**Redesigning a Minibinder Against a Nucleoid-Associated Protein**

The target is the nucleoid-associated protein DHV70_01890, from Bacillota, and the binder is a minibinder of 63 residues.

Target sequence: MNINMLMQQAKKMQNDMEKAKEEVSKKTFTAKQPLVEVEVNGDTEITKINISKDIEKEDIEVLEDMILIATNEAISAAKKEMEEKLGKIGQGLPNIF

Starting binder sequence: SEDALENMENFMEEVVEVIVEEIEELEEEGGGEESEEEKRELIQLLVNLIENFDFFADVMLDN

The structures here are computed models, and every effect on binding is likewise a calculated estimate, not a laboratory result.

The first round made one edit, I43K, in the binder's second helix. It was predicted to be a large gain for binding, and it was carried forward into the template. Neither the old isoleucine nor the new lysine kept a steady contact with the target. Small shifts appeared elsewhere: the binder's M8 moved from the target's L86 and I89 to M13, while F55 gained L86 and F56 gained G90. These do not clearly explain so large an effect.

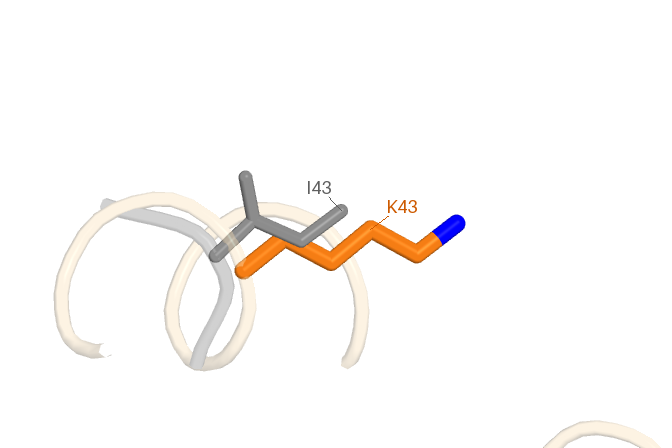
Close-up of I43K, with the old side chain in gray, the new one in orange and the target in blue; no target residue lies close enough to be drawn. Each close-up shows one of several predicted models, with close polar atoms joined by dashes; some don't hold up in repeat predictions, and the text doesn't count them.

The next round paired A4L with F11K, both in the binder's first helix. With these edits, the binder was predicted to hold the target far less firmly, so the template stayed as it was. F11 had been pressed against the target's L6, Q9, A10, M13, L93 and P94; K11 touched only G90 and L93. L4 kept G87 but lost G90, and the whole pose shifted. A charged lysine is probably a poor replacement for an aromatic ring among such greasy neighbors, though A4L may have contributed.

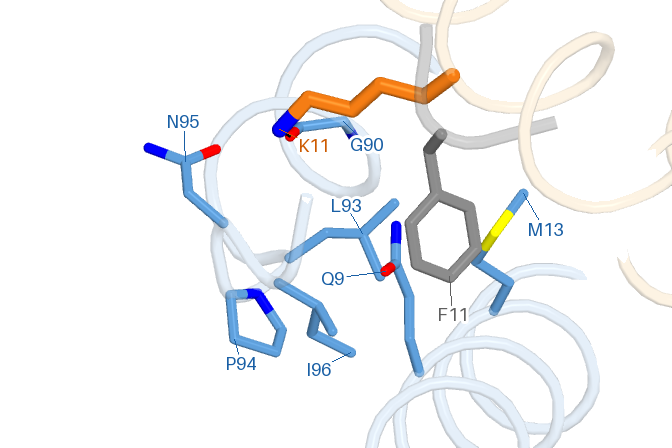
Close-up of F11K, with the target's Q9, M13, G90, L93, P94, N95 and I96.

F11R came next, together with N63S in the loop at the binder's end. On the predictions, this variant may well bind the target far less tightly than the template, which was kept. R11 formed hydrogen bonds to the backbone of the target's L93 and P94, but of the old packing only L93 remained, and the pose shifted again. Residue 63 sat at the fringe, near K79, before and after. The new hydrogen bonds probably did not repay the lost greasy contact.

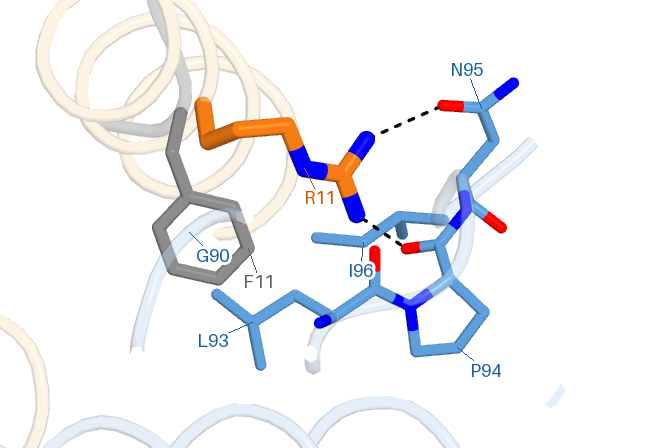
Close-up of F11R, the old binder laid onto the new pose, with the target's G90, L93, P94, N95 and I96.

Three edits followed near the end of the binder: F56I and V59W in the second helix, and N63W in the loop. When it came to this set, predicted binding got far worse, and the template was unchanged. F56 had covered the target's M17, L86 and G90, whereas I56 reached only M17. W59 gave up E83 and L86, kept M82 and picked up K79. W63 added almost nothing. The smaller side chain at 56 probably left a gap, but the round cannot divide the loss among its edits.

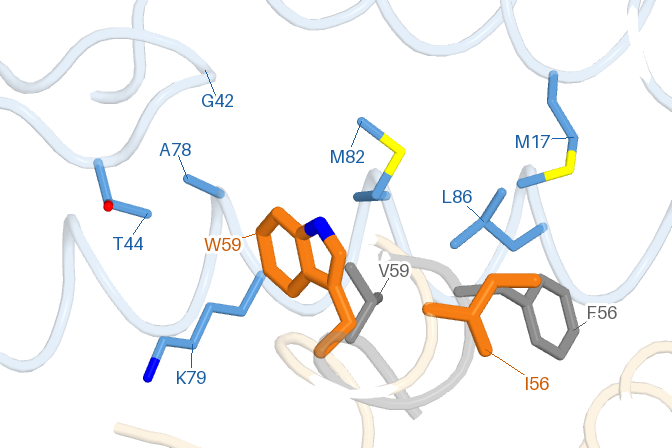
Close-up of F56I and V59W, with the target's M17, G42, T44, A78, K79, M82 and L86.

The following round combined V18T in the first helix with L49H and V59I in the second. There was reason to expect that the trio made binding much weaker, and the template stood. Yet each new side chain kept its predecessor's partners: T18 touched the target's I3 and L6, H49 touched A10, and I59 touched M82, E83 and L86. Losses came elsewhere, as L45 left K11, F55 left L86 and F56 left M17. The contacts at the edited positions do not explain the result.

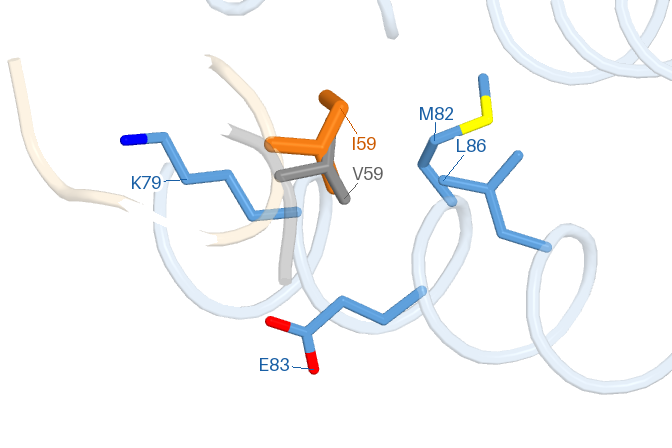
Close-up of V59I, with the target's K79, M82, E83 and L86.

Next came L45F and N48S, both in the second helix. The pair was a predicted gain for binding, and both edits joined the template. L45 had touched only the target's K11; F45 spread over M7, A10, K11 and Q14. S48 made a hydrogen bond to Q14, which N48 had only grazed, and the neighboring N52 also bonded to Q14. The larger aromatic side chain probably covered more greasy surface, although the two edits were not tested apart.

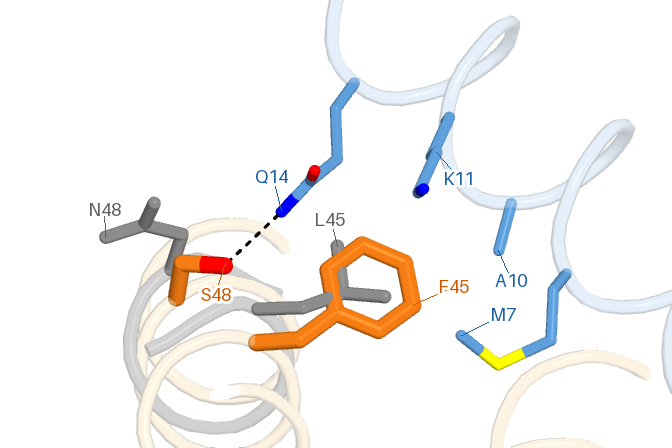
Close-up of L45F and N48S, with the target's M7, A10, K11 and Q14.

N52I, in the second helix, was then tried alone. With it, the binder was predicted to hold the target about as firmly as before, and the template was kept. N52 had bonded to the target's Q14 and packed on M17. I52 lost the hydrogen bond but packed on both M13 and M17. A polar contact had been exchanged for a greasy one, and the two probably came out about even.

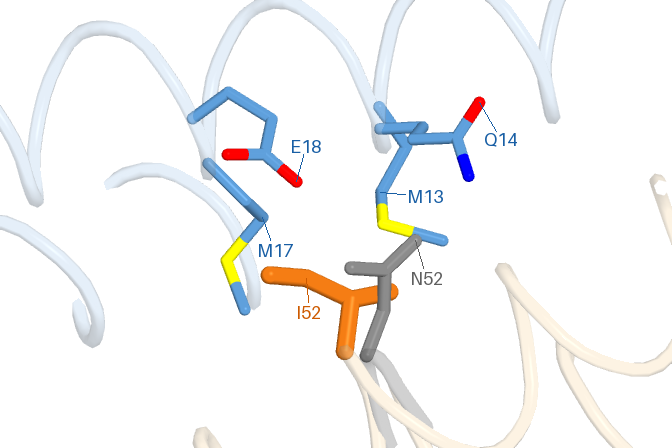
Close-up of N52I, with the target's M13, Q14, M17 and E18.

Another set of three put E14R in the first helix, N52S in the second and D62S in the end loop. By the predictions, this variant may well bind the target more tightly than the template, and all three edits were carried forward. R14 still packed on the target's I96. S52 kept the hydrogen bond to Q14 but gave up M17. S62 lost the salt bridge that D62 had made with K79, while N63 gained a hydrogen bond to E83. The contacts moved in both directions, so they do not show which edit helped.

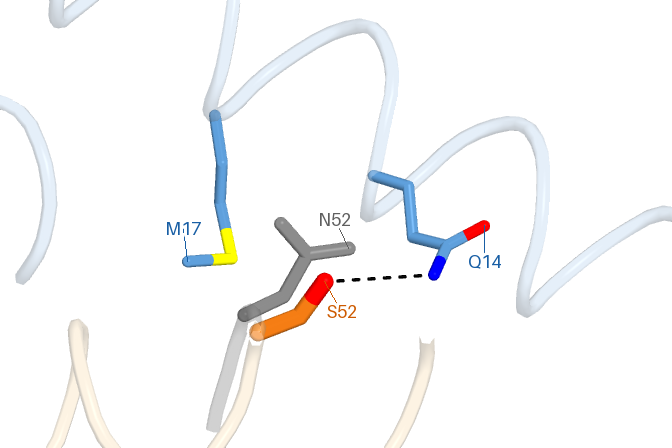
Close-up of N52S, with the target's Q14 and M17.

R14Y then revisited the first helix. When it came to this edit, predicted binding stayed about where it was, and the template did not change. R14 had packed on the target's I96; Y14 kept that contact and added L6, while V15 nearby lost A10. The small gain and the small loss may simply have cancelled.

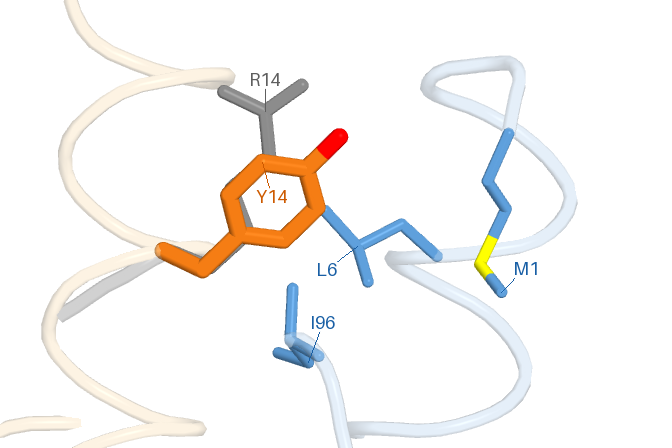
Close-up of R14Y, with the target's M1, L6 and I96.

V59M, in the second helix, was also tested by itself. There was reason to expect that it made binding much weaker, and the template was retained. V59 had touched the target's M82, E83 and L86; M59 kept M82 and L86 but lost E83. Around it, A4 left G90, L49 left Q14 and F55 left L86. The longer side chain may have disturbed a snug fit, as those scattered losses suggest.

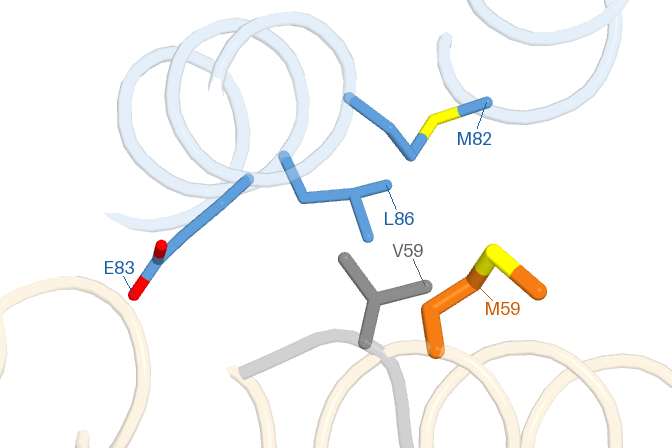
Close-up of V59M, with the target's M82, E83 and L86.

F11Y returned to the first helix as a single edit. It was predicted to be roughly neutral for binding, and the template stayed in place. F11 had packed on the target's Q9, A10, L93, P94 and I96. Y11 kept the last three and formed a hydrogen bond to the backbone of A10. Tyrosine keeps the aromatic ring that lysine and arginine lack, which probably explains why it was tolerated.

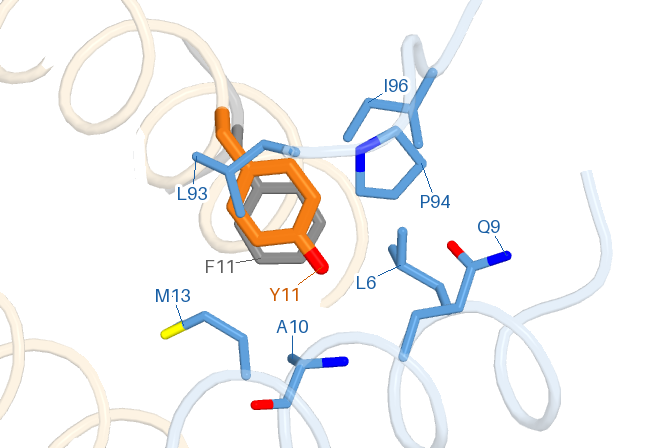
Close-up of F11Y, with the target's L6, Q9, A10, M13, L93, P94 and I96.

Two more first-helix edits, M8D and V18I, were made together. With them, the binder was predicted to hold the target far less firmly, so the template was kept. M8 had packed on the target's M13 and L93. D8 kept M13, lost L93, and bonded to the backbone of G90, but N7 lost its own bond there. I18 touched I3 and L6 just as V18 had. A negative charge probably suits this greasy spot badly, and D8 also sat in a region that includes the target's acidic E83.

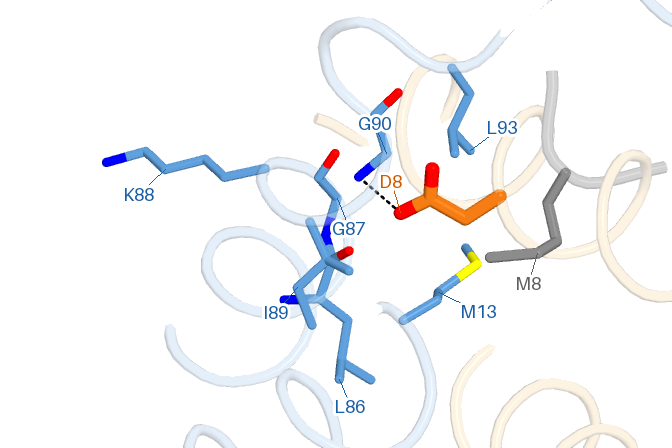
Close-up of M8D, with the target's M13, L86, G87, K88, I89, G90 and L93.

In the second helix, L49F was joined by M60L. This variant may well bind the target far less tightly than the template, on the predictions, and it was not adopted. L49 had touched the target's Q14; F49 packed on A10 and M13 instead. M60 had touched E83 and G87, and L60 kept only E83. Since F49 gained greasy contacts, the contact list does not account for the size of the loss.

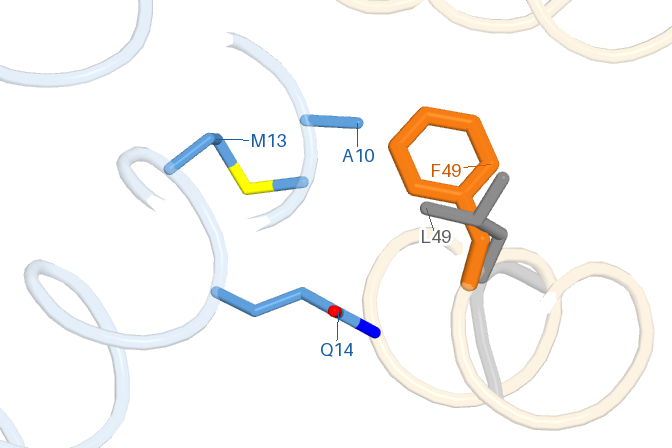
Close-up of L49F, with the target's A10, M13 and Q14.

E22R in the first helix, F45Y in the second and N63D in the loop formed the next set. When it came to these three, predicted binding stayed about level, and the template was unchanged. R22 packed on the target's I3, as E22 had. Y45 kept M7 and K11, lost A10, and gained hydrogen bonds to Q14 and to the backbone of K11. D63 lost the bond to E83, perhaps because both side chains are acidic. Gains and losses may have offset one another.

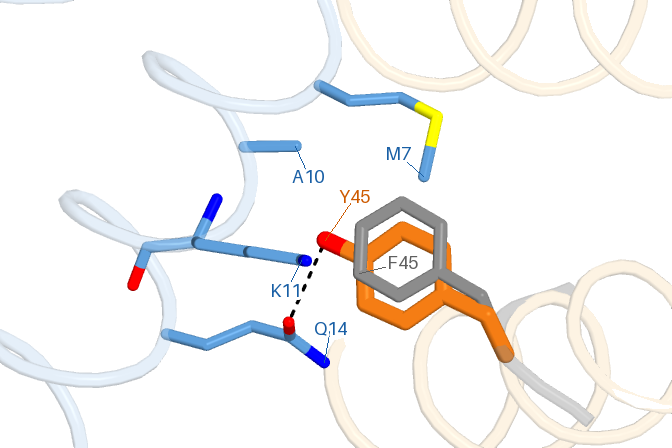
Close-up of F45Y, with the target's M7, A10, K11 and Q14.

The next round changed E22I in the first helix and L49G in the second. There was reason to expect that the pair made binding much weaker, and the template remained. I22 exchanged the target's I3 for L6. L49 had packed on Q14, but G49 had no steady contact, and hydrogen bonds from S48 to Q14 and from N63 to E83 disappeared. Glycine has no side chain to fill the space, a likely part of the loss.

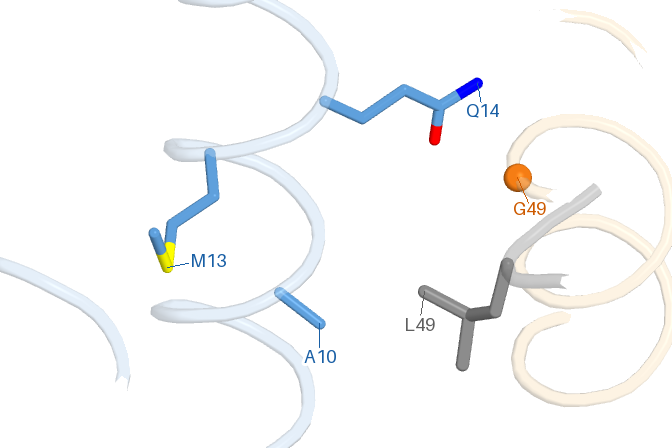
Close-up of L49G, with the target's A10, M13 and Q14.

F11Q in the first helix was paired with F45L in the second. Together they were a large predicted loss for binding, and neither was adopted. F11 had covered the target's Q9, A10, L93, P94 and I96, while Q11 touched only L93. F45 had covered M7, A10 and K11, while L45 touched only M7. Two aromatic rings were lost at once, which probably stripped away much of the greasy contact.

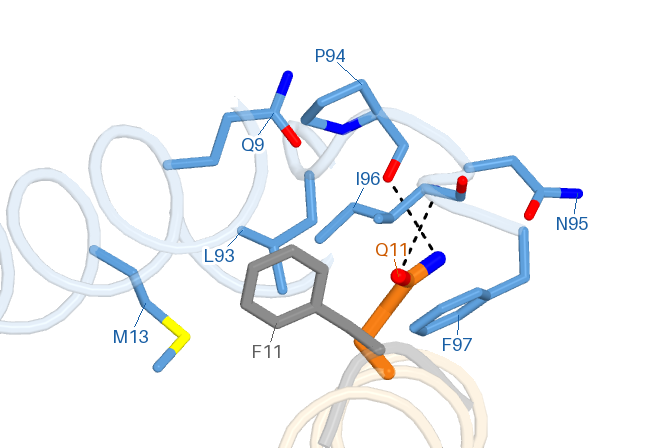
Close-up of F11Q, with the target's Q9, M13, L93, P94, N95, I96 and F97.

M60Y, in the second helix, stood alone. With this edit, the binder was predicted to hold the target far less firmly, and the template was kept. M60 had packed on the target's E83 and G87; Y60 had no steady contact. A4 also lost G90, and F11 lost I96. The bulkier, more rigid ring probably could not settle where the flexible methionine had been.

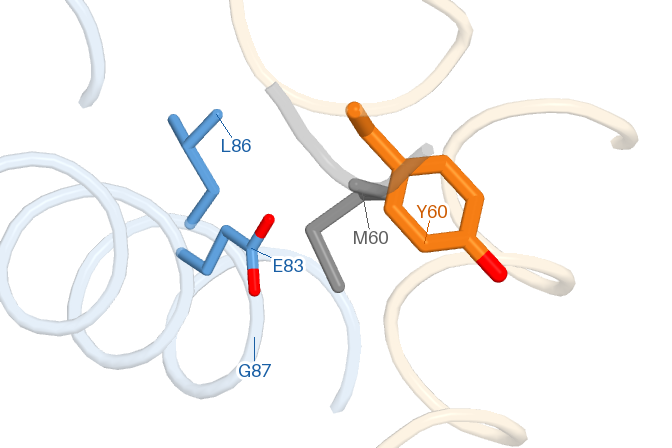
Close-up of M60Y, with the target's E83, L86 and G87.

S1R at the start of the binder, M8L in the first helix and F45L in the second were then combined. The predictions suggest that this variant may well bind the target far less tightly than the template, which stayed. R1 packed on the target's E83, and L8 kept both M13 and L93. L45, however, touched only K11, having lost M7 and A10. The smaller side chain at 45 is the plainest loss, though the other edits may have contributed.

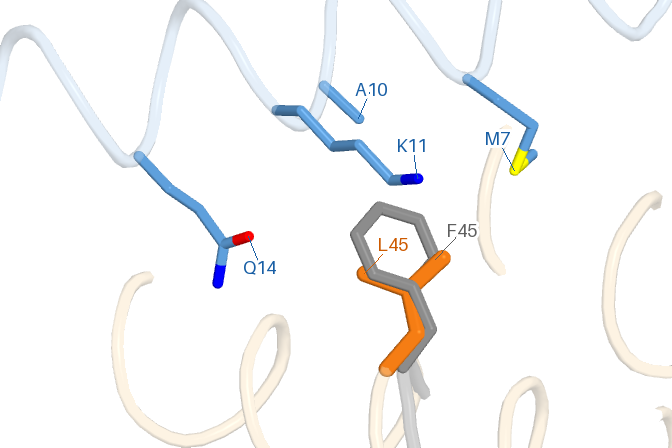
Close-up of F45L, with the target's M7, A10, K11 and Q14.

M8L appeared again, this time with E22F, both in the first helix. When it came to this pair, predicted binding got worse, and the template was left alone. L8 kept the target's M13 and L93 and added L86, and F22 stayed on I3. Nearby, A4 lost G90, R14 lost I96 and V18 lost I3. The edited positions lost nothing themselves, so their contacts do not explain the result.

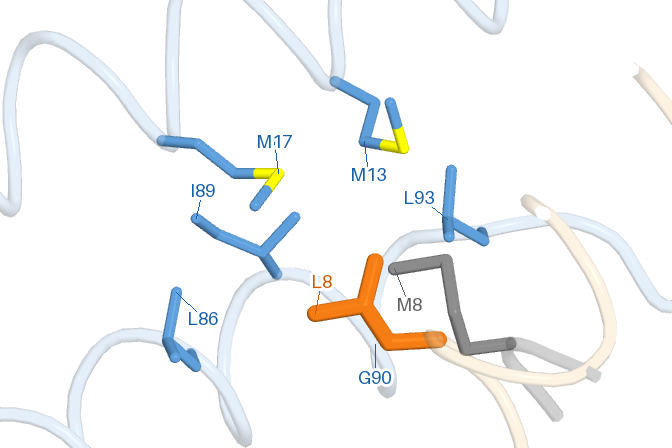
Close-up of M8L, with the target's M13, M17, L86, I89, G90 and L93.

The best design was therefore the template carrying I43K, L45F, N48S, E14R, N52S and D62S, predicted to bind far better than the starting design.

Final binder sequence: SEDALENMENFMERVVEVIVEEIEELEEEGGGEESEEEKRELKQFLVSLIESFDFFADVMLSN

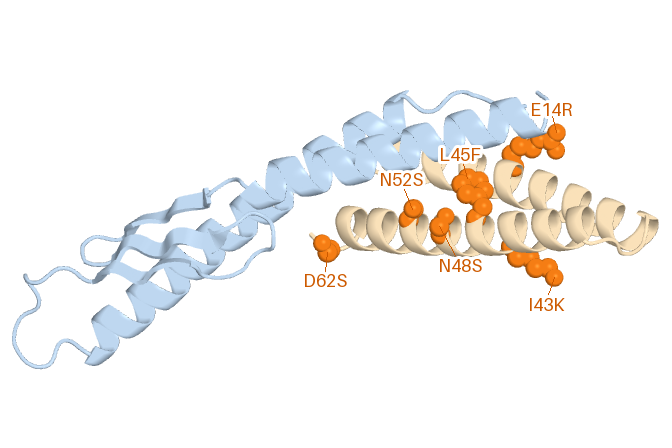
The whole final complex, target in pale blue and binder in pale orange, with the side chains that differ from the start shown as orange spheres.

What does this target want from a binder? The predictions favor an aromatic side chain at binder position 11, against the target's A10, L93, P94 and I96: tyrosine did about as well as phenylalanine, while every set containing lysine, arginine or glutamine there fell far behind. They also favor an aromatic at 45, over M7 and K11, where both sets that returned to leucine lost heavily. Valine at 59 and methionine at 60, near E83, are best left alone, since V59M and M60Y each cost a great deal unaided. Leucine at 49, methionine at 8 and phenylalanine at 56 look worth keeping too, with more doubt, because their replacements were tested only in company. Small polar side chains at 48 and 52 can bond to Q14, although isoleucine at 52 served about equally well. Position 14 accepted either arginine or tyrosine beside I96. Lysine at 43 was strongly favored without touching the target, a reminder that contacts do not tell the whole story. Above all, the predictions advise against putting charge into the greasy patch around position 11, or bulk into the close fit at 59 and 60.